# Reading a nanobody interface with a Streptomyces sigma factor

The target is an RNA polymerase sigma factor from Streptomyces, possibly just one domain of it: MTVGPPGVGTRDGDREESDARVIERSRDEPELFAVLYDRYADTVHRYAARRLGPEAAEDLMAETFVTAFQRRHTYDLERADARPWLFGIATNLVGRHRRAEARRFRALARLPAPVEHEEAVADRAVV

The starting binder is a nanobody of 123 residues: QVQLVESGGGLVQAGGSLRLSCAASGATSSLRFMTWFRQAPGKEREFVAAVSRSGSFTTYLPSVKGRFTISRDNAKNTVYLQMSSLKPEDTAVYYCGGIGRGAPIFPSGINYWGQGTQVTVSS

Structure prediction before any mutation:
């Protein structure tokens, strides 16, 4: 069982640690990043389900947290709330998924790509 | 339950290439991500790569990006790690991991593990 908030240090190891503090500590103790997952996985899942449907939502939620974990060393620690950062990652992944579906649909339908500028804009949404 | 079996490890000279495989069996329809981790002597397991069930999204440890490619063949229930431009610091036991629900990328969050396969890169 992945444990909840850690009781590290002498101050009070409490459940009130900011997201920034959790992310900072996770740079040296990777398992602590699970606190962020516990806080926000459901919220990210709901966002993904509204945009991609329930079948893709679990995978996108997981992809969001994998990406966030890898980028934890670059998180701006002055931002106590990590939700904008997590949703930024999730939004980029939604964009990638939608572009992949659009390319697959055009290939199956064997249609020309009539809105070329639209695809170029979508390609720039990748992070 | 799911069983994961790694293969393809071995000794290779720096600059060389190696392809790891992870065959999954059992209730594999529940796996949402397949991952590779590695563990060098005296260090904790380190995330290397992950691939989604569809194969449409992949993520890599920055130090291996551009050198390693993760892929998945769902017809064979197998995930691969193609490693190229290998360096001595890539020496480790490589573990395949499977995630059913949720997606923590920490060792404690992985639902299923393989036994590991040794990769040794000599200079």
């Amino acid at each position: 069982m992945t444990v909840g908030p850690p009781g590290v240090g002498t101050r009070d190891g409490d459940r009130e640690e900011s997201d920034a503090r959790v992310i900072e500590r996770s740079r040296d103790e990777p398992e602590l990043f699970a606190v962020l997952y516990d806080r926000y996985a459901d919220t990210v899942h709901r966002y993904a389900a509204r945009r991609l449907g329930p079948e893709a939502a679990e995978d996108l939620m997981a992809e969001t947290f994998v990406t966030a974990f890898q980028r934890r060393h670059t998180y701006d620690l002055e931002r106590a709330d990590a939700r904008p950062w997590l949703f930024g990652i999730a939004t980029n992944l939604v964009g990638r998924h939608r572009r992949a579906e659009a390319r697959r649909f055009r290939a199956l339908a064997r249609l020309p790509a009539p809105v070329e500028h639209e695809e170029a804009v979508a390609d720039r949404a990748v992070v | 339950q799911v069983q994961l079996v790694e293969s393809g490890g071995g000794l290779v000279q720096a600059g060389g290439s190696l392809r790891l495989s992870c065959a999954a069996s059992g209730a594999t329809s529940s796996l949402r991500f397949m991952t590779w981790f590695r563990q060098a002597p005296g260090k904790e397991r380190e995330f290397v790569a992950a691939v989604s069930r569809s194969g449409s999204f992949t993520t890599y440890l920055p130090s291996v990006k551009g050198r390693f490619t993760i892929s998945r063949d769902n017809a064979k229930n197998t995930v691969y790690l193609q490693m190229s431009s290998l360096k001595p610091e890539d020496t480790a036991v490589y573990y395949c991991g499977g995630i059913g629900r949720g997606a923590p990328i920490f060792p404690s969050g992985i639902n299923y593990w393989g036994q590991g396969t040794q990769v040794t890169v000599s200079s």

Numbering runs sequentially along each chain and follows no antibody scheme. Every structure here is a model, and every verdict on binding is a prediction from such a model, with nothing measured.

## The site

The site lies on the target's helices. It offers nonpolar and aromatic side chains, including F33, A34, Y37, M61, A62, F65, V66 and F69, along with the acidic E31, D42, E55, E58, D59 and E63.

In the starting binder, CDR1 sets R32 against target E58 and F33 against target A62. CDR2 residues F57 and T59 meet target E63 and V66 respectively, and framework F47 meets V66 and Q70. CDR3 contributes P104, I105, F106 and S108. Each design is built on the baseline, the best binder up to that point, and compared with it.

## S108T

The S108T replacement seems to do nothing to predicted binding. In CDR3, S108 hydrogen-bonds to target E31, partly through the backbone. Threonine keeps a hydroxyl and adds a methyl group, yet makes no lasting contact with the target. These bonds appear dispensable, perhaps because water competes well for such polar groups. The baseline keeps serine.

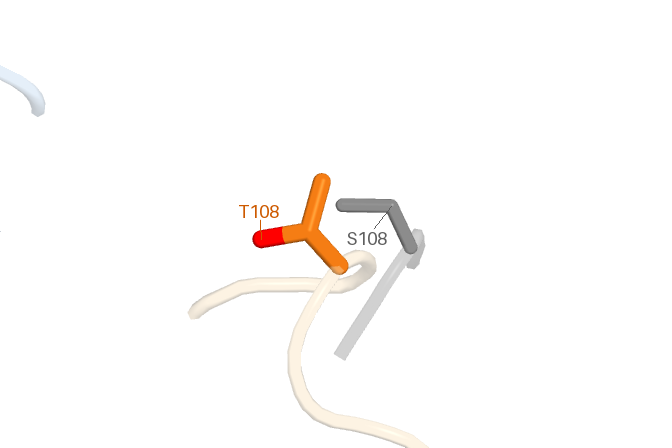
S108T, with the old binder laid onto the new pose, the old side chain gray and the new one orange; target residues, blue in these close-ups, are too distant to be drawn here. Here and below, any dashes link polar atoms that lie close in one sampled model; a bond that most other predictions lack is treated as absent in the text.

## F57K+F106W

For F57K+F106W, the predicted result is a loss relative to the baseline. Binder F57, in CDR2, lies against target E63, while F106, in CDR3, nestles among target E31, F33, A34 and F69. The variant cannot be placed reliably, so its contacts are unknown. Lysine gives up an aromatic face and tryptophan demands more room, and either could be responsible. Both phenylalanines stay.

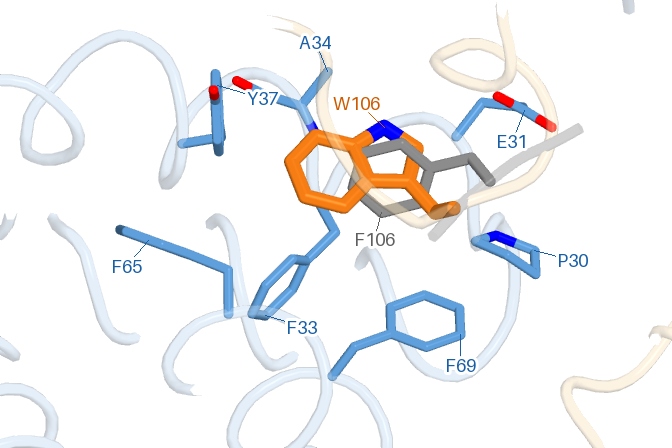
F106W, with target P30, E31, F33, A34, Y37, F65 and F69.

## G109L

With G109L, the binder's predicted affinity rises. Glycine at this CDR3 position has no side chain and no persistent contact with the target, whereas leucine rests against target Y37. Covering part of an aromatic ring with a nonpolar group is a plausible source of the gain. L109 enters the baseline.

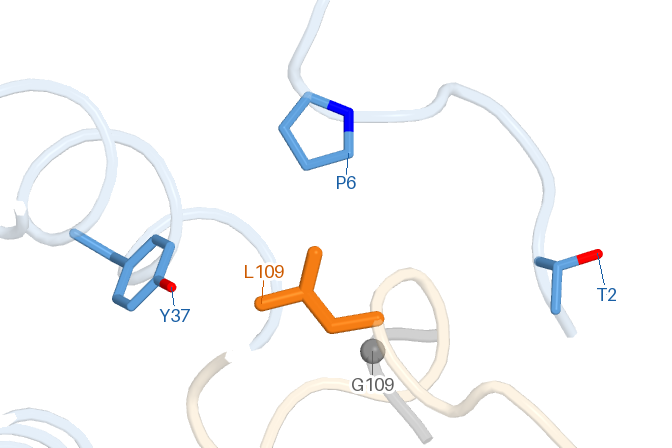
G109L, with target T2, P6 and Y37.

## G102I+P107D

The G102I+P107D pair seems to hurt predicted binding badly. Both positions are in CDR3: the G102 backbone hydrogen-bonds to target E58, and P107 only grazes target E31. The variant has no dependable modelled position, so contacts cannot explain the loss. Isoleucine may crowd a tight turn, while aspartate removes proline's rigidity and could bring negative charge near E31. Neither replacement is kept.

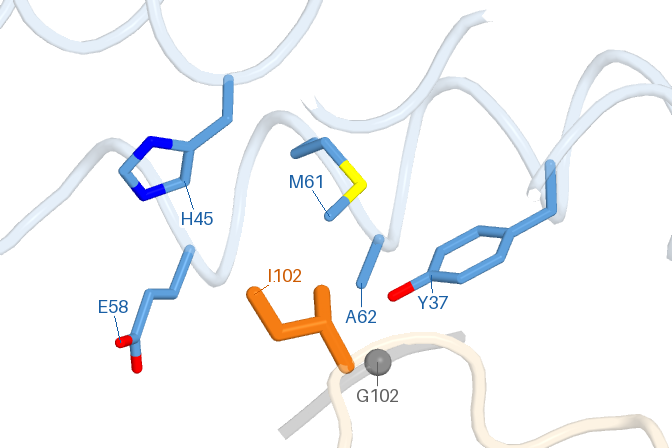
G102I, with target Y37, H45, E58, M61 and A62.

## T58I+A103P

For T58I+A103P, the computed result is a large gain over the baseline. Position 58, in CDR2, makes no regular target contact as either threonine or isoleucine. In CDR3, A103 touches target Y37, and proline keeps that contact while also reaching F65.

Other residues respond. Binder R101 gains salt bridges to target D42 and E58 and lies along M61, while binder Y60 loses a backbone hydrogen bond to target Q70. Proline may hold the loop in a shape that presents R101 well, but an indirect effect of I58 cannot be excluded. Both replacements are carried forward.

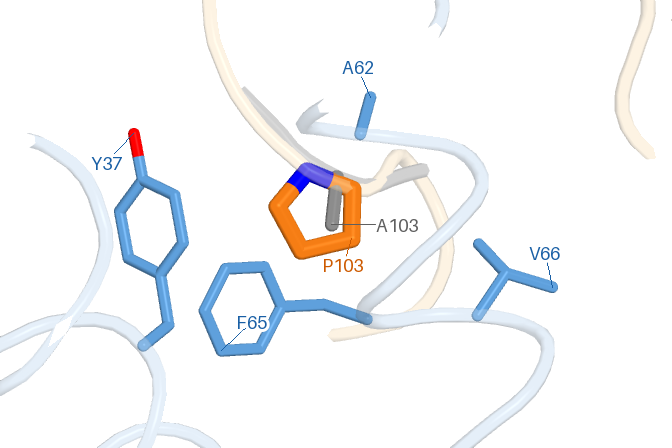
A103P, with target Y37, A62, F65 and V66.

## R32L+R101Q

With R32L+R101Q, predicted affinity falls steeply. In the current baseline, binder R32 forms salt bridges with target E55 and D59, and R101 with D42 and E58. L32 still leans on E58 but cannot pair with a charge, and Q101 only brushes target Y37 and E58. Binder S108 also loses its backbone bond to E31.

Removing positive charge opposite an acidic surface probably explains the drop, though each arginine's share is unknown. The baseline retains both.

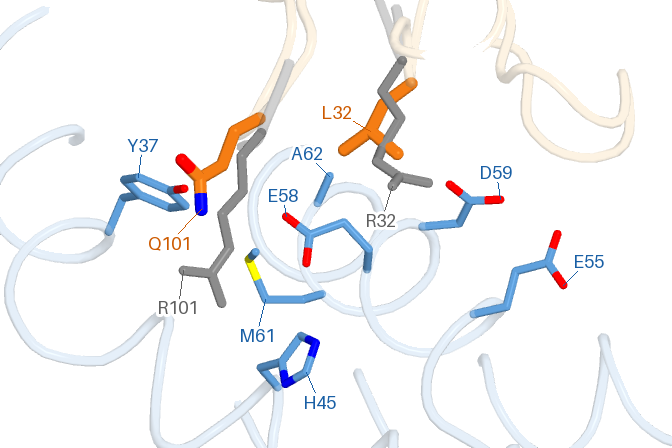
R101Q and R32L, with target Y37, H45, E55, E58, D59, M61 and A62.

## R101K+F106I

The R101K+F106I pair appears to do major harm to predicted binding. Lysine preserves the positive charge, yet makes neither of arginine's salt bridges and scarcely reaches target E58. I106 keeps target F33 and A34 but loses E31 and F69.

The binder also shifts: its R32 trades the salt bridge with target E55 for a backbone hydrogen bond, and its P104 settles against V66. Conserving charge and hydrophobicity is apparently not enough, although we cannot say which replacement costs more. Both are dropped.

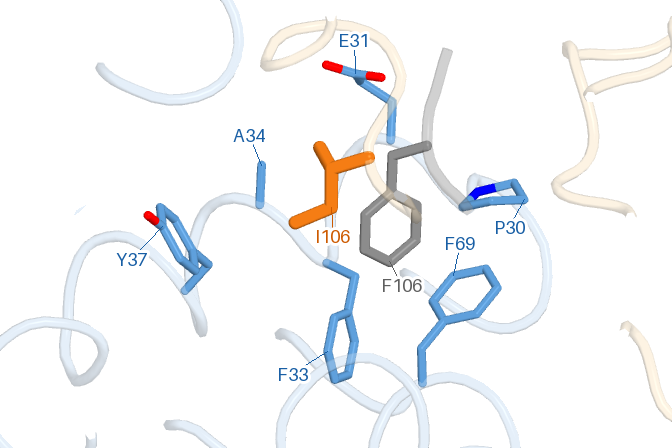
F106I, with target P30, E31, F33, A34, Y37 and F69.

## F106N

For F106N, the prediction is a large loss relative to the baseline. The small, polar asparagine touches target P30 and F69 but abandons E31, F33 and A34. The binder moves, breaking the salt bridges from R32 to target E55 and D59 and from R101 to D42. Binder R32 and R53 now pair with target E58, and R32 hydrogen-bonds to Y37, without making up the deficit.

This single replacement suggests that the phenyl ring helps seat the whole binder. F106 remains.

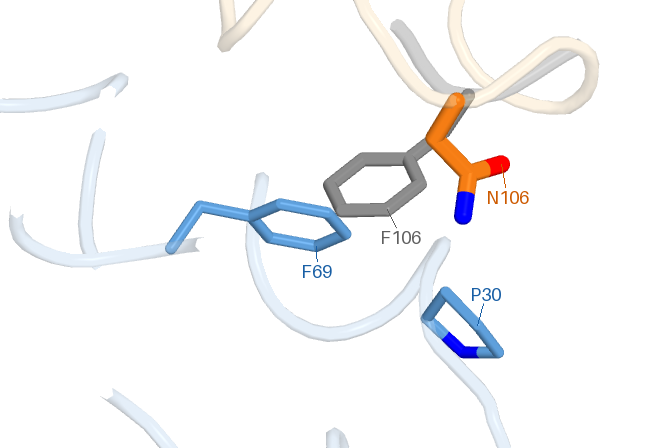
F106N, with the old binder laid onto the new pose and target P30 and F69 drawn.

## T59L

With T59L, predicted affinity holds steady. In CDR2, T59 touches target V66 and hydrogen-bonds to Q70, while leucine keeps only the V66 contact. Either the bond is worth little or the added nonpolar surface offsets its loss. The baseline is unchanged.

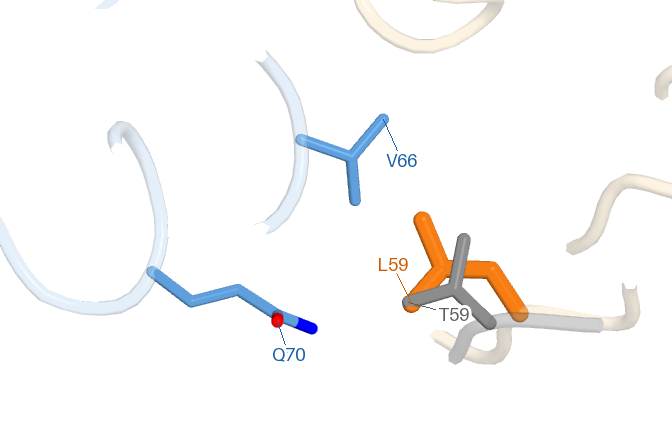
T59L, with target V66 and Q70.

## R101Y+F106M

The R101Y+F106M pair seems to weaken predicted binding greatly. Tyrosine preserves contact with target E58 and M61 but, being neutral, forms no salt bridges. Methionine, like isoleucine before it, holds target F33 and A34 while losing E31 and F69. Binder R32 swaps a salt bridge with target E55 for one with E58, Y60 regains its bond to Q70, and P104 meets V66.

Lost charge pairing and a poorer fit at 106 may both contribute. Neither replacement is adopted.

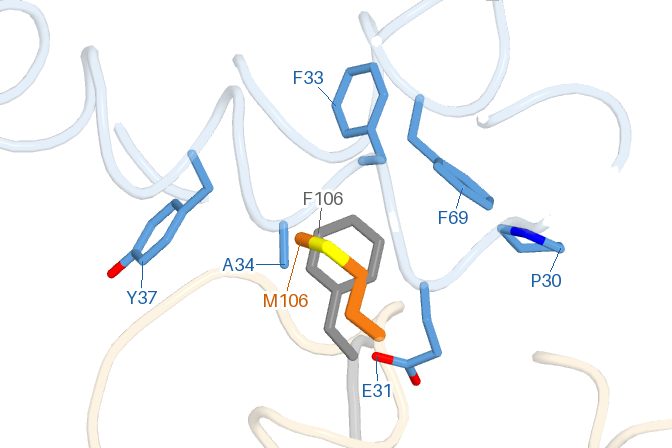
F106M, with target P30, E31, F33, A34, Y37 and F69.

## I105S

For I105S, the modelled result is a heavy loss against the baseline. In CDR3, I105 spans target V66 and F69, whereas serine only skims V66. The effects spread: binder R32 loses its salt bridge to target E55, and R101 loses its bridge to D42 and its close fit against E58. A small polar group probably leaves this hydrophobic patch poorly covered and the loop less supported. I105 stays.

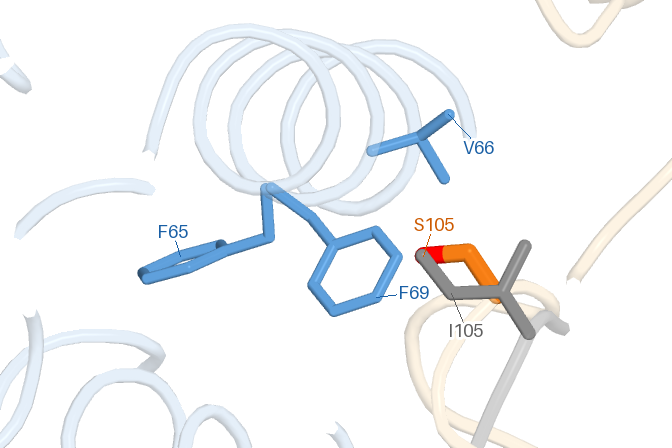
I105S, with target F65, V66 and F69.

## I105P

With I105P, predicted affinity drops sharply. Proline is nonpolar and keeps target V66, but it too misses F69. Binder R32 again loses its bridge to target E55, and R101 no longer lies along E58 and M61. Taken with serine, this suggests that position 105 needs enough nonpolar reach to meet F69, though proline may also distort the backbone. Isoleucine is retained.

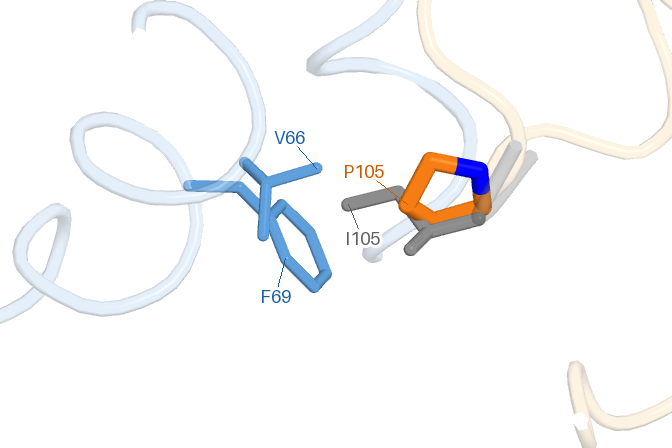
I105P, with target V66 and F69.

## F33M+P104F

The F33M+P104F pair appears very damaging to predicted binding. In CDR1, binder F33 covers target A62, a contact methionine does not sustain. In CDR3, phenylalanine at 104 turns a glancing contact with target V66 into a firm one, and binder F106 picks up target P30. However, R32 loses its bridges to target E55 and D59, and R101 its close fit against E58.

Losing the ring beside R32, or replacing a loop proline, could unsettle the arginines. Neither replacement is carried forward.

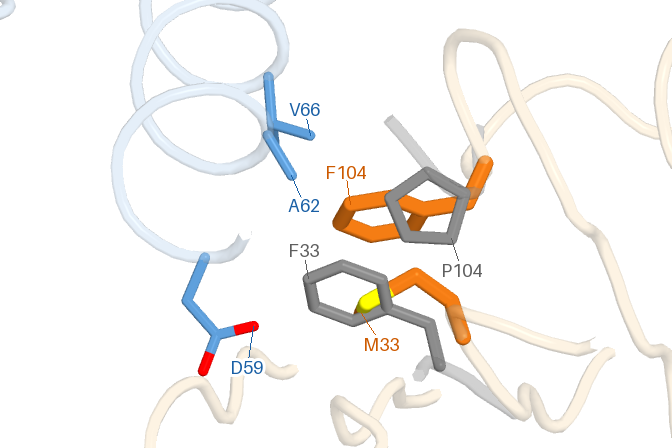
P104F and F33M, with target D59, A62 and V66.

## F106Y

For F106Y, the computed result is a loss relative to the baseline. Tyrosine keeps target E31, F33 and A34 but loses F69, and binder S108 gives up its backbone bond to E31. The added hydroxyl may prevent the ring from settling as phenylalanine does. The penalty is milder than with asparagine, consistent with the ring preserving much of the fit. The baseline keeps F106.

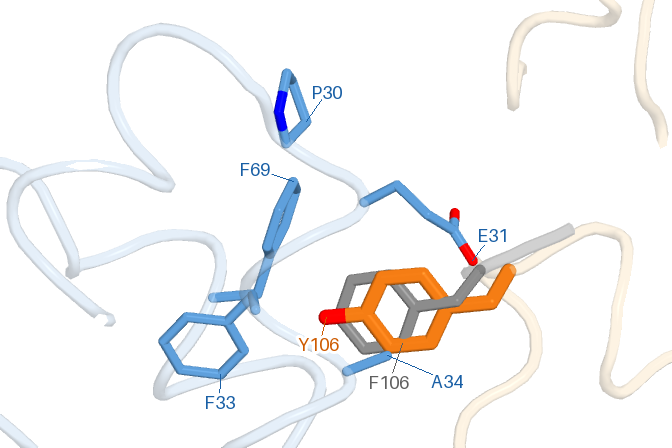
F106Y, with target P30, E31, F33, A34 and F69.

## R53Y

With R53Y, predicted affinity stays about level. In CDR2, R53 forms a salt bridge with target E55, while tyrosine finds no stable partner. The bridge may be expendable because binder R32 also pairs with E55 in the baseline. With no gain, R53 stays.

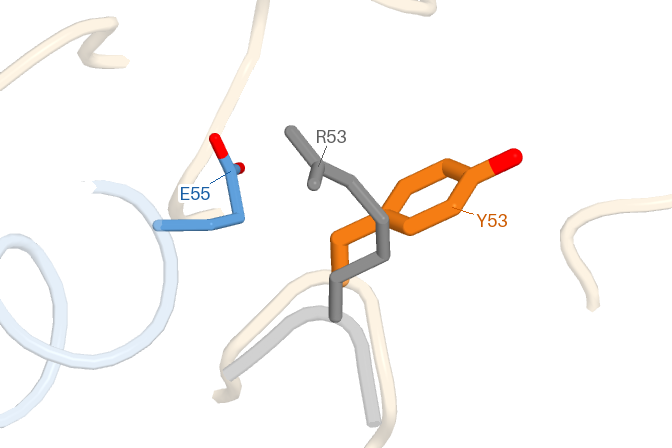
R53Y, with target E55.

## The final binder

The best design overall carries T58I+A103P+G109L. It is predicted to bind far better than the start, and its interface is modelled with confidence.

Its sequence is: QVQLVESGGGLVQAGGSLRLSCAASGATSSLRFMTWFRQAPGKEREFVAAVSRSGSFITYLPSVKGRFTISRDNAKNTVYLQMSSLKPEDTAVYYCGGIGRGPPIFPSLINYWGQGTQVTVSS

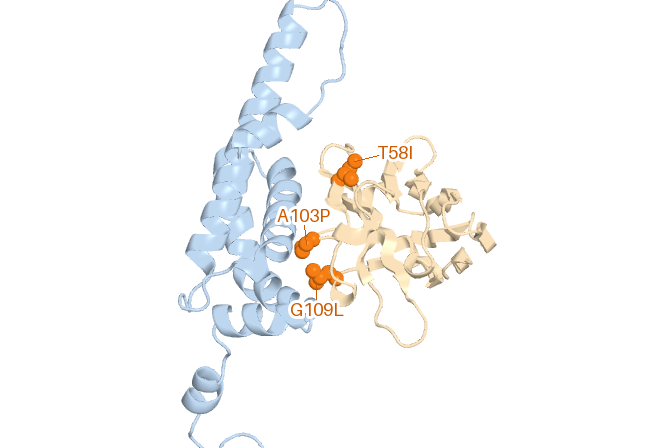
The final complex, with the target pale blue, the binder pale orange and the side chains that differ from the start as orange spheres.

## What this target wants from a binder

The predictions favor a closely fitted hydrophobic CDR3. The clearest preferences are phenylalanine at binder position 106, among target E31, F33, A34 and F69, and isoleucine at 105, across V66 and F69. Leucine at 109 usefully covers target Y37. Proline at 103 meets Y37 and F65, though its benefit is seen only together with I58.

The models also favor arginines facing the target's acidic residues, R32 toward E55 and D59 and R101 toward D42 and E58. That evidence comes from paired replacements, as does the case for keeping binder F33, F57, G102, P104 and P107. Positions 53, 59 and 108 each tolerate the one alternative tried.

On these predictions, avoid shrinking or adding polarity at 105 and 106, and avoid stripping positive charge from 32 and 101 together. Even a conservative replacement can lose a precise fit, and new contacts need not repay those it disrupts.